# Designing a minibinder against a Sphingomonas protein

The target is a short chain dehydrogenase-like proteobacteria domain-containing protein from Sphingomonas.

Target sequence: MVRLTLESDGDIVSLIRRAEAESIVVVVQASANALWTALARAAIPPLAIERAPDCRVNAVFAEEGAREDDVDAAAVFLDHARSTTGQIIDVRPPGLG

Starting binder: ELLSREEVRFEVKGYEVSMSSEVVRIGEKRLLLRNLKLRIGDEIYESRVIGSAASPEELEEARREEREFAEFLIELEERRR

Every structure here, and every gain, loss or neutral effect, is computed rather than measured.

## 1. Tyr45→Pro/Val49→Pro

Is binding impaired by the binder swaps Tyr45→Pro/Val49→Pro?

Prediction: Yes, it is impaired, and the starting design remains the baseline.

The binder's Tyr45 hydrogen-bonds to and rests against target Arg92, while its Val49 meets target Thr84 and Gln87. The mutant cannot be placed reliably on the target. Proline lacks a backbone NH, so two in one strand plausibly disrupt it.

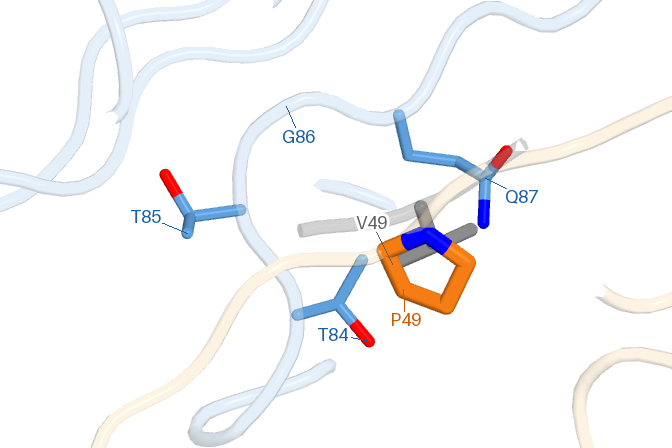
Val49→Pro, with the old side chain in gray, the new in orange, and target Thr84, Thr85, Gly86 and Gln87 in blue. Only one of the repeated predictions is pictured each time, with dashes for its possible hydrogen bonds; the description keeps to bonds found in a majority of the models.

## 2. Glu58→Gln/Phe69→Leu/Phe72→Leu

True or false: relative to the baseline, Glu58→Gln/Phe69→Leu/Phe72→Leu would favor binding?

Prediction: False; binding would be about the same. The baseline stands.

On the binder's helix, Leu69 keeps target Phe77 and Ile89 but loses Gln87. Leu72 keeps Phe77 and gives up target Ala73, Ala74 and Ile89. Position 58 only grazes target Ser83 either way. Smaller hydrophobic side chains appear adequate on this patch.

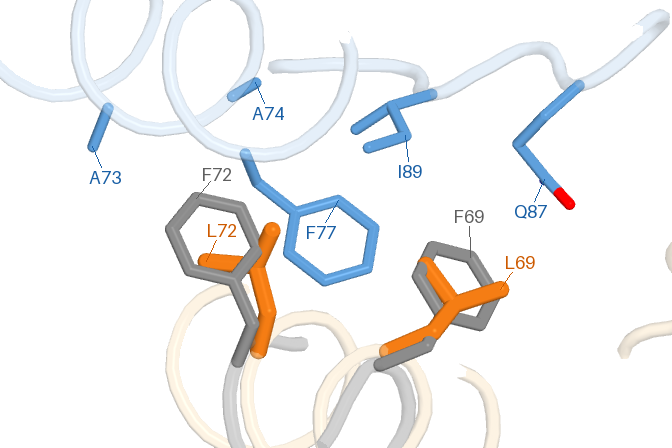
Phe69→Leu and Phe72→Leu beside target Ala73, Ala74, Phe77, Gln87 and Ile89.

## 3. Ser52→Thr/Glu65→Lys/Phe69→Tyr

What impact does Ser52→Thr/Glu65→Lys/Phe69→Tyr have on binding strength?

Prediction: Binding strength decreases, so the swaps are dropped.

Binder Glu65 hydrogen-bonds to target Thr84 and the backbone of Arg82 and Ser83. Lysine cannot accept such bonds, which makes it a suspect. However, Tyr69 adds a hydroxyl near a hydrophobic patch and Thr52 adds a branch near Ser83. With no trustworthy modelled complex, the cause stays open.

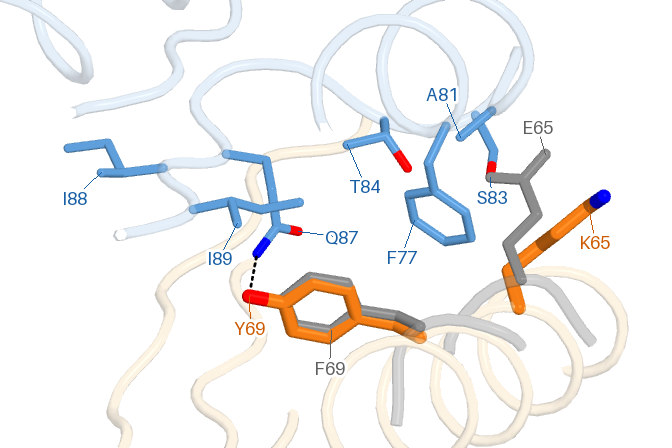
Glu65→Lys and Phe69→Tyr with target Phe77, Ala81, Ser83, Thr84, Gln87 and Ile89.

## 4. Glu65→Asp

Is Glu65→Asp worth making?

Prediction: Not for binding; little change is expected. Glu65 stays.

The shorter acid still lies against target Ala81 and bonds to the Ser83 backbone. It loses hydrogen bonds to target Arg82 and Thr84, but a new bond to the Ser83 side chain may compensate.

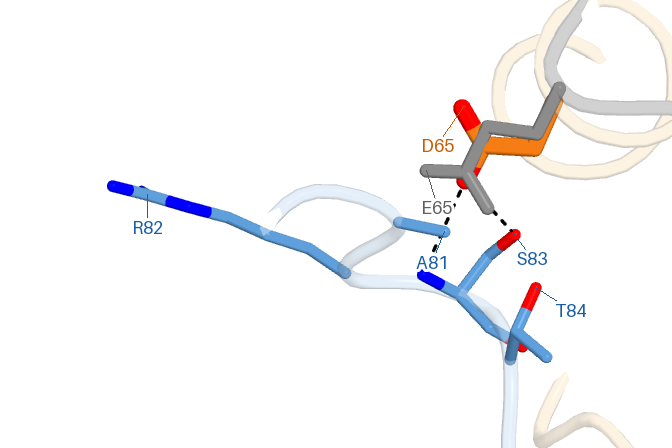
Glu65→Asp beside target Ala81, Arg82, Ser83 and Thr84.

## 5. Val49→Gly/Ile50→Leu

Does Val49→Gly/Ile50→Leu tighten or loosen the modelled complex?

Prediction: It tightens the complex, and this mutant becomes the baseline.

In the binder's strand, Leu50 retains the backbone pairing with target Thr85 and the packing against target Ile49 and Thr85, though it loses Pro45. Gly49 gives up valine's packing against target Thr84 and Gln87, and binder Arg34 now reaches Thr84. Binder Ile26 also meets target Ile49, and binder Tyr45 bonds to the backbone of target Asp90. Glycine may make room for Arg34, but neither swap is tested alone.

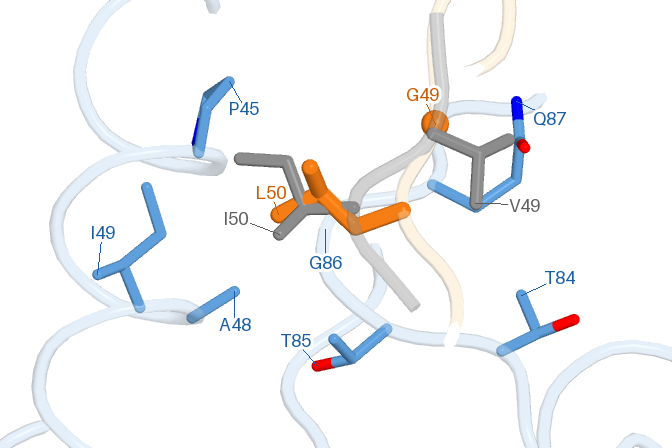
Val49→Gly and Ile50→Leu with target Pro45, Ile49, Thr84, Thr85 and Gln87.

## 6. Phe69→Thr

Is the effect of Phe69→Thr on affinity positive, negative, or null?

Prediction: Positive. Thr69 joins the baseline.

Phenylalanine spans target Phe77, Gln87 and Ile89, whereas threonine reaches only Phe77. Elsewhere on the binder's helix, Leu73 now meets Ile89 and Glu61 hydrogen-bonds to target Ser83. Removing the ring may let the helix settle more favorably.

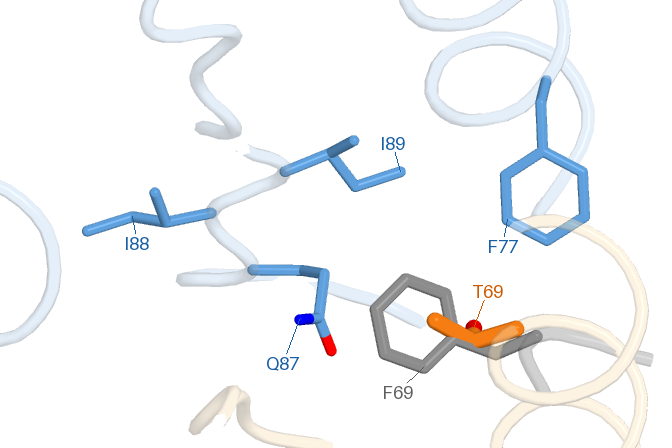
Phe69→Thr beside target Phe77, Gln87, Ile88 and Ile89.

## 7. Glu65→Asp

On the current baseline, is binding impaired by Glu65→Asp?

Prediction: Yes, it is impaired. Glu65 is kept.

Glutamate now bonds to the backbone of target Arg82, Ser83 and Thr84. Aspartate loses the Arg82 bond and the packing against Ser83, and binder Tyr45 loses a bond to target Asp90. The possibly compensating Ser83 side-chain bond of mutant 4 does not form. A swap tolerated in one setting can be costly in another.

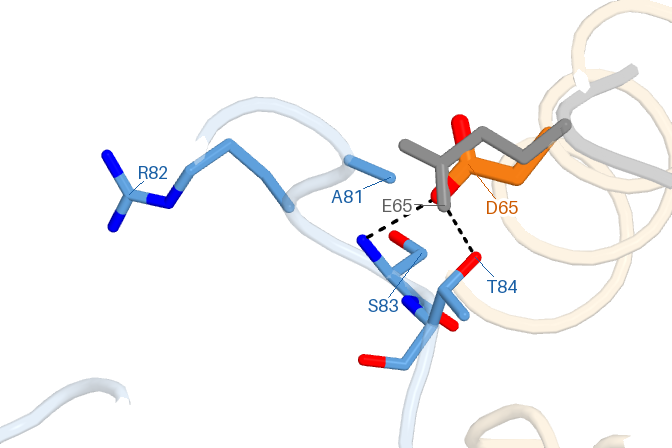
Glu65→Asp with target Ala81, Arg82, Ser83 and Thr84.

## 8. Ile40→Gln/Leu73→Tyr

True or false: Ile40→Gln/Leu73→Tyr would favor binding over the baseline?

Prediction: False; it would disfavor binding. Neither swap is kept.

Tyr73 stays against target Ile89 and adds a bond to the Asp90 backbone. However, binder Tyr45 loses a bond to Asp90, and binder Glu43 loses its salt bridge with target Arg92. The larger ring may displace these neighbors. Position 40 has no lasting target contact, but glutamine there could unsettle the binder's fold.

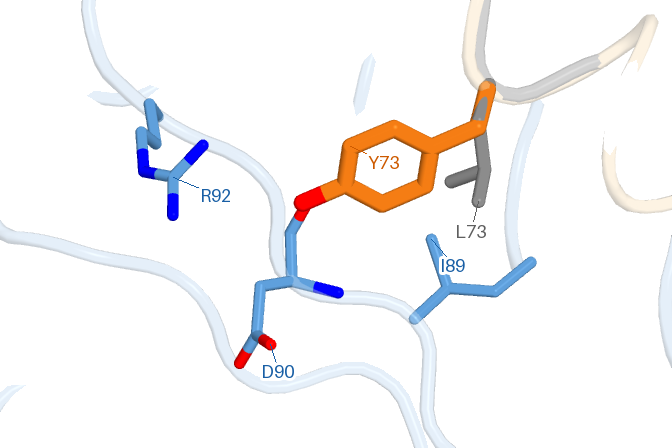
Leu73→Tyr beside target Ile89, Asp90 and Arg92.

## 9. Gly49→Ile/Thr69→Phe

How does Gly49→Ile/Thr69→Phe affect binding strength?

Prediction: Binding strength decreases sharply. The baseline holds.

Phe69 regains target Gln87 and Ile89. The new isoleucine meets target Thr84, while binder Arg34 loses both its packing and its hydrogen bond there. Undoing the favorable Thr69 swap probably explains part of the decline, and crowding out Arg34 may add to it.

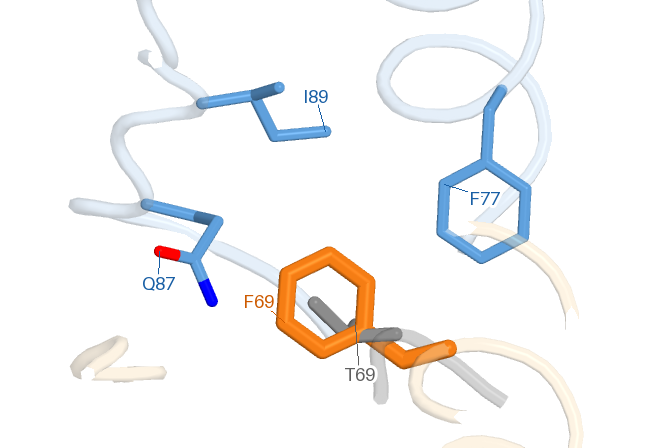
Thr69→Phe with target Phe77, Gln87 and Ile89.

## 10. Glu61→Gln/Ala62→Ser/Arg81→Gln

Is Glu61→Gln/Ala62→Ser/Arg81→Gln worth trying?

Prediction: Probably, yes. A gain in binding is expected, and all three swaps enter the baseline.

On the binder's helix, Gln61 rests against target Ser83 without glutamate's hydrogen bond, and Ser62 only brushes it, as alanine does. Binder position 81 makes no steady contact in either form. Binder Arg80 gains packing against target Pro93, while binder Leu31 leaves target Ile49. These contacts do not clearly explain the gain.

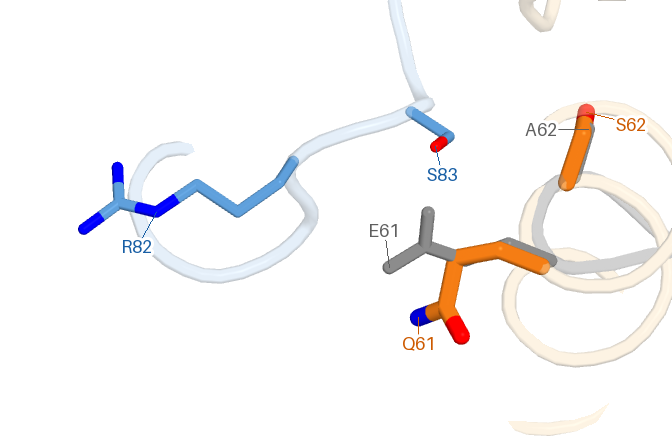
Glu61→Gln and Ala62→Ser beside target Arg82 and Ser83.

## 11. Gly51→Ala

In the model, does Gly51→Ala tighten or loosen the complex?

Prediction: It loosens the complex, so Gly51 stays.

This strand glycine skims target Ser83, and alanine adds only faint contact with target Thr84 and Thr85. Its binder neighbors Leu50 and Ser52 both pair with the target backbone, so a methyl group may fit poorly here, although no lost bond confirms this.

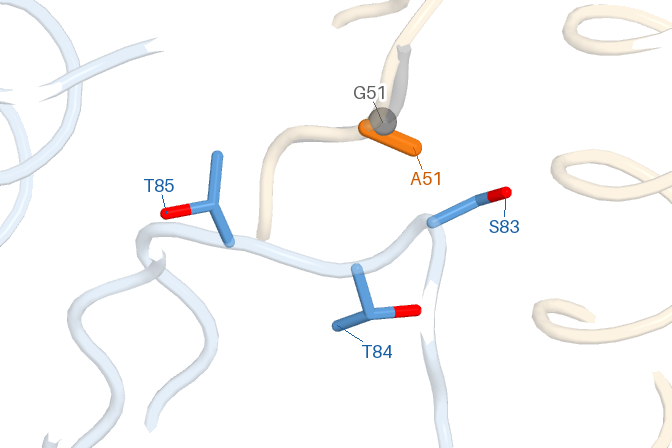
Gly51→Ala with target Ser83, Thr84 and Thr85.

## 12. Ser52→Pro/Arg80→Ala

Is the effect of Ser52→Pro/Arg80→Ala on affinity positive, negative, or null?

Prediction: Negative. The baseline is unchanged.

Pro52 trades a backbone hydrogen bond with target Ser83 for packing. At the helix end, Ala80 keeps the backbone bond to target Gly95 but loses arginine's contacts along target Arg92, Pro93 and Pro94. Binder Tyr45 also loses its bonds to target Asp90. Arginine's reach may be worth the like charge of nearby Arg92.

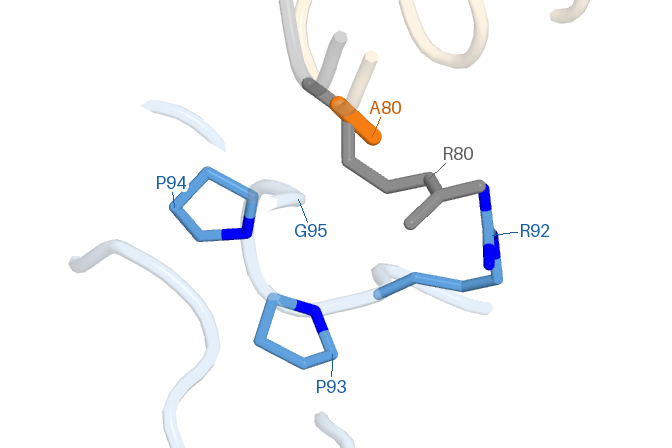
Arg80→Ala beside target Arg92, Pro93, Pro94 and Gly95.

## 13. Tyr45→Ile/Gly51→Ala/Glu58→Met

Is binding impaired by Tyr45→Ile/Gly51→Ala/Glu58→Met?

Prediction: Yes, severely. The mutant is set aside.

Tyr45 lies against target Asp90 and bonds to its side chain and backbone. Isoleucine, shorter and lacking a hydroxyl, merely grazes target Arg92. Met58 gains packing against target Ser83, while binder Arg34 loses packing against target Thr84. Ala51 is already unfavorable alone, and removing the tyrosine plausibly deepens the loss.

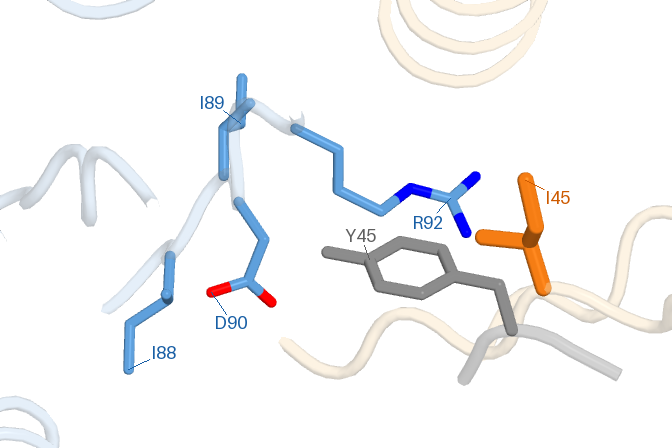
Tyr45→Ile with target Ile88, Ile89, Asp90 and Arg92.

## 14. Glu43→Arg/Ser52→Pro/Glu58→Met

True or false: compared with the baseline, Glu43→Arg/Ser52→Pro/Glu58→Met would favor binding?

Prediction: False; it would strongly disfavor binding. None is carried forward.

Glu43 has no steady contact in this baseline, but arginine puts a positive charge near target Arg92. Binder Tyr45, on the same strand, loses its hold on target Asp90, perhaps as a result of that repulsion. Pro52 and Met58 both lose touch with target Ser83.

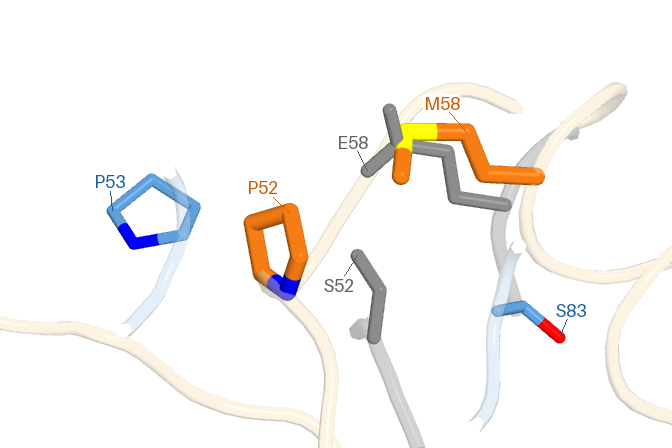
Ser52→Pro and Glu58→Met with target Pro53 and Ser83.

## 15. Ser52→Pro

What impact does Ser52→Pro alone have on binding strength?

Prediction: Binding strength is essentially unaffected. Ser52 stays.

Proline replaces the backbone bond to target Ser83 with packing, and binder Arg34 bonds to that backbone instead. This tolerance points toward Arg80→Ala as the liability in mutant 12, and toward Glu43→Arg, Glu58→Met or the combination in mutant 14.

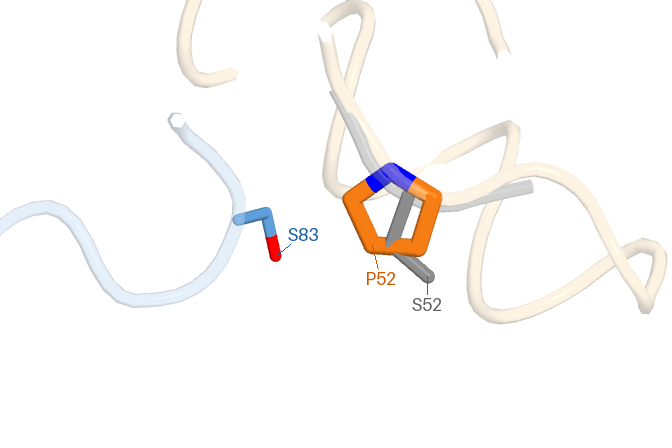
Ser52→Pro beside target Ser83.

## 16. Gly49→Trp

Is Gly49→Trp worth making?

Prediction: Probably not; binding is expected to fall. Gly49 stays.

Tryptophan covers target Thr84 and Gln87, and binder Arg34 loses its hydrogen bonds to both. As with isoleucine, a side chain here seems to take space that Arg34 uses better.

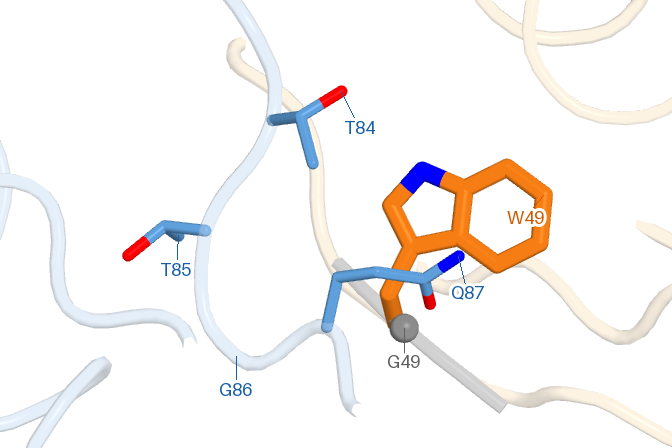
Gly49→Trp with target Thr84, Thr85, Gly86 and Gln87.

## The final design

The best design is mutant 10, carrying Val49→Gly/Ile50→Leu/Glu61→Gln/Ala62→Ser/Phe69→Thr/Arg81→Gln. It is predicted to bind far better than the start, with a confidently modelled interface.

Final binder: ELLSREEVRFEVKGYEVSMSSEVVRIGEKRLLLRNLKLRIGDEIYESRGLGSAASPEELEQSRREERETAEFLIELEERRQ

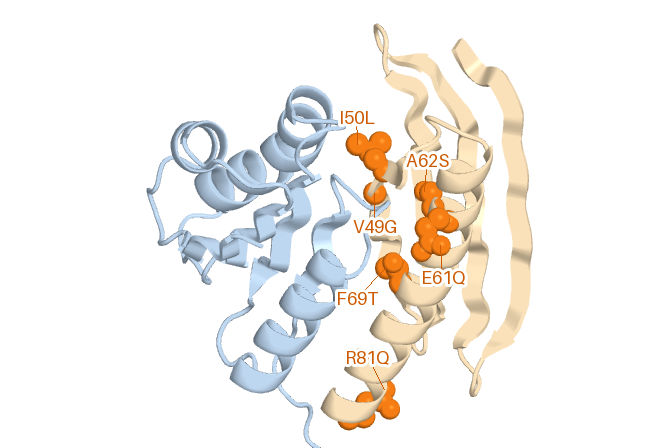
The final complex, with the target pale blue, the binder pale orange, and side chains that differ from the start as orange spheres.

## What this target wants

The predictions favor a binder strand lying close along target Ser83 to Asp90. Binder Leu50 supplies backbone pairing and hydrophobic contact, while Tyr45 reaches Asp90 with its ring and hydroxyl. Glycine is favored at binder positions 49 and 51, the former apparently leaving Arg34 room to bond to target Thr84 and Gln87.

On the binder's helix, they favor the longer acid, glutamate, at 65 for the target loop from Ala81 to Thr84. Small Thr69 and hydrophobic residues at 72 and 73 cover the patch around target Phe77 and Ile89. Binder Arg79 forms a salt bridge with target Asp70, though it is never varied, and the long Arg80 appears useful along target Arg92 to Pro94.

The predictions argue against bulk at binder positions 49 and 51, phenylalanine at 69 and a shorter acid at 65. Less certainly, because these swaps come in groups, they also discourage replacing Tyr45, proline at 49, tyrosine at 73, and positive charge at 43 or 65.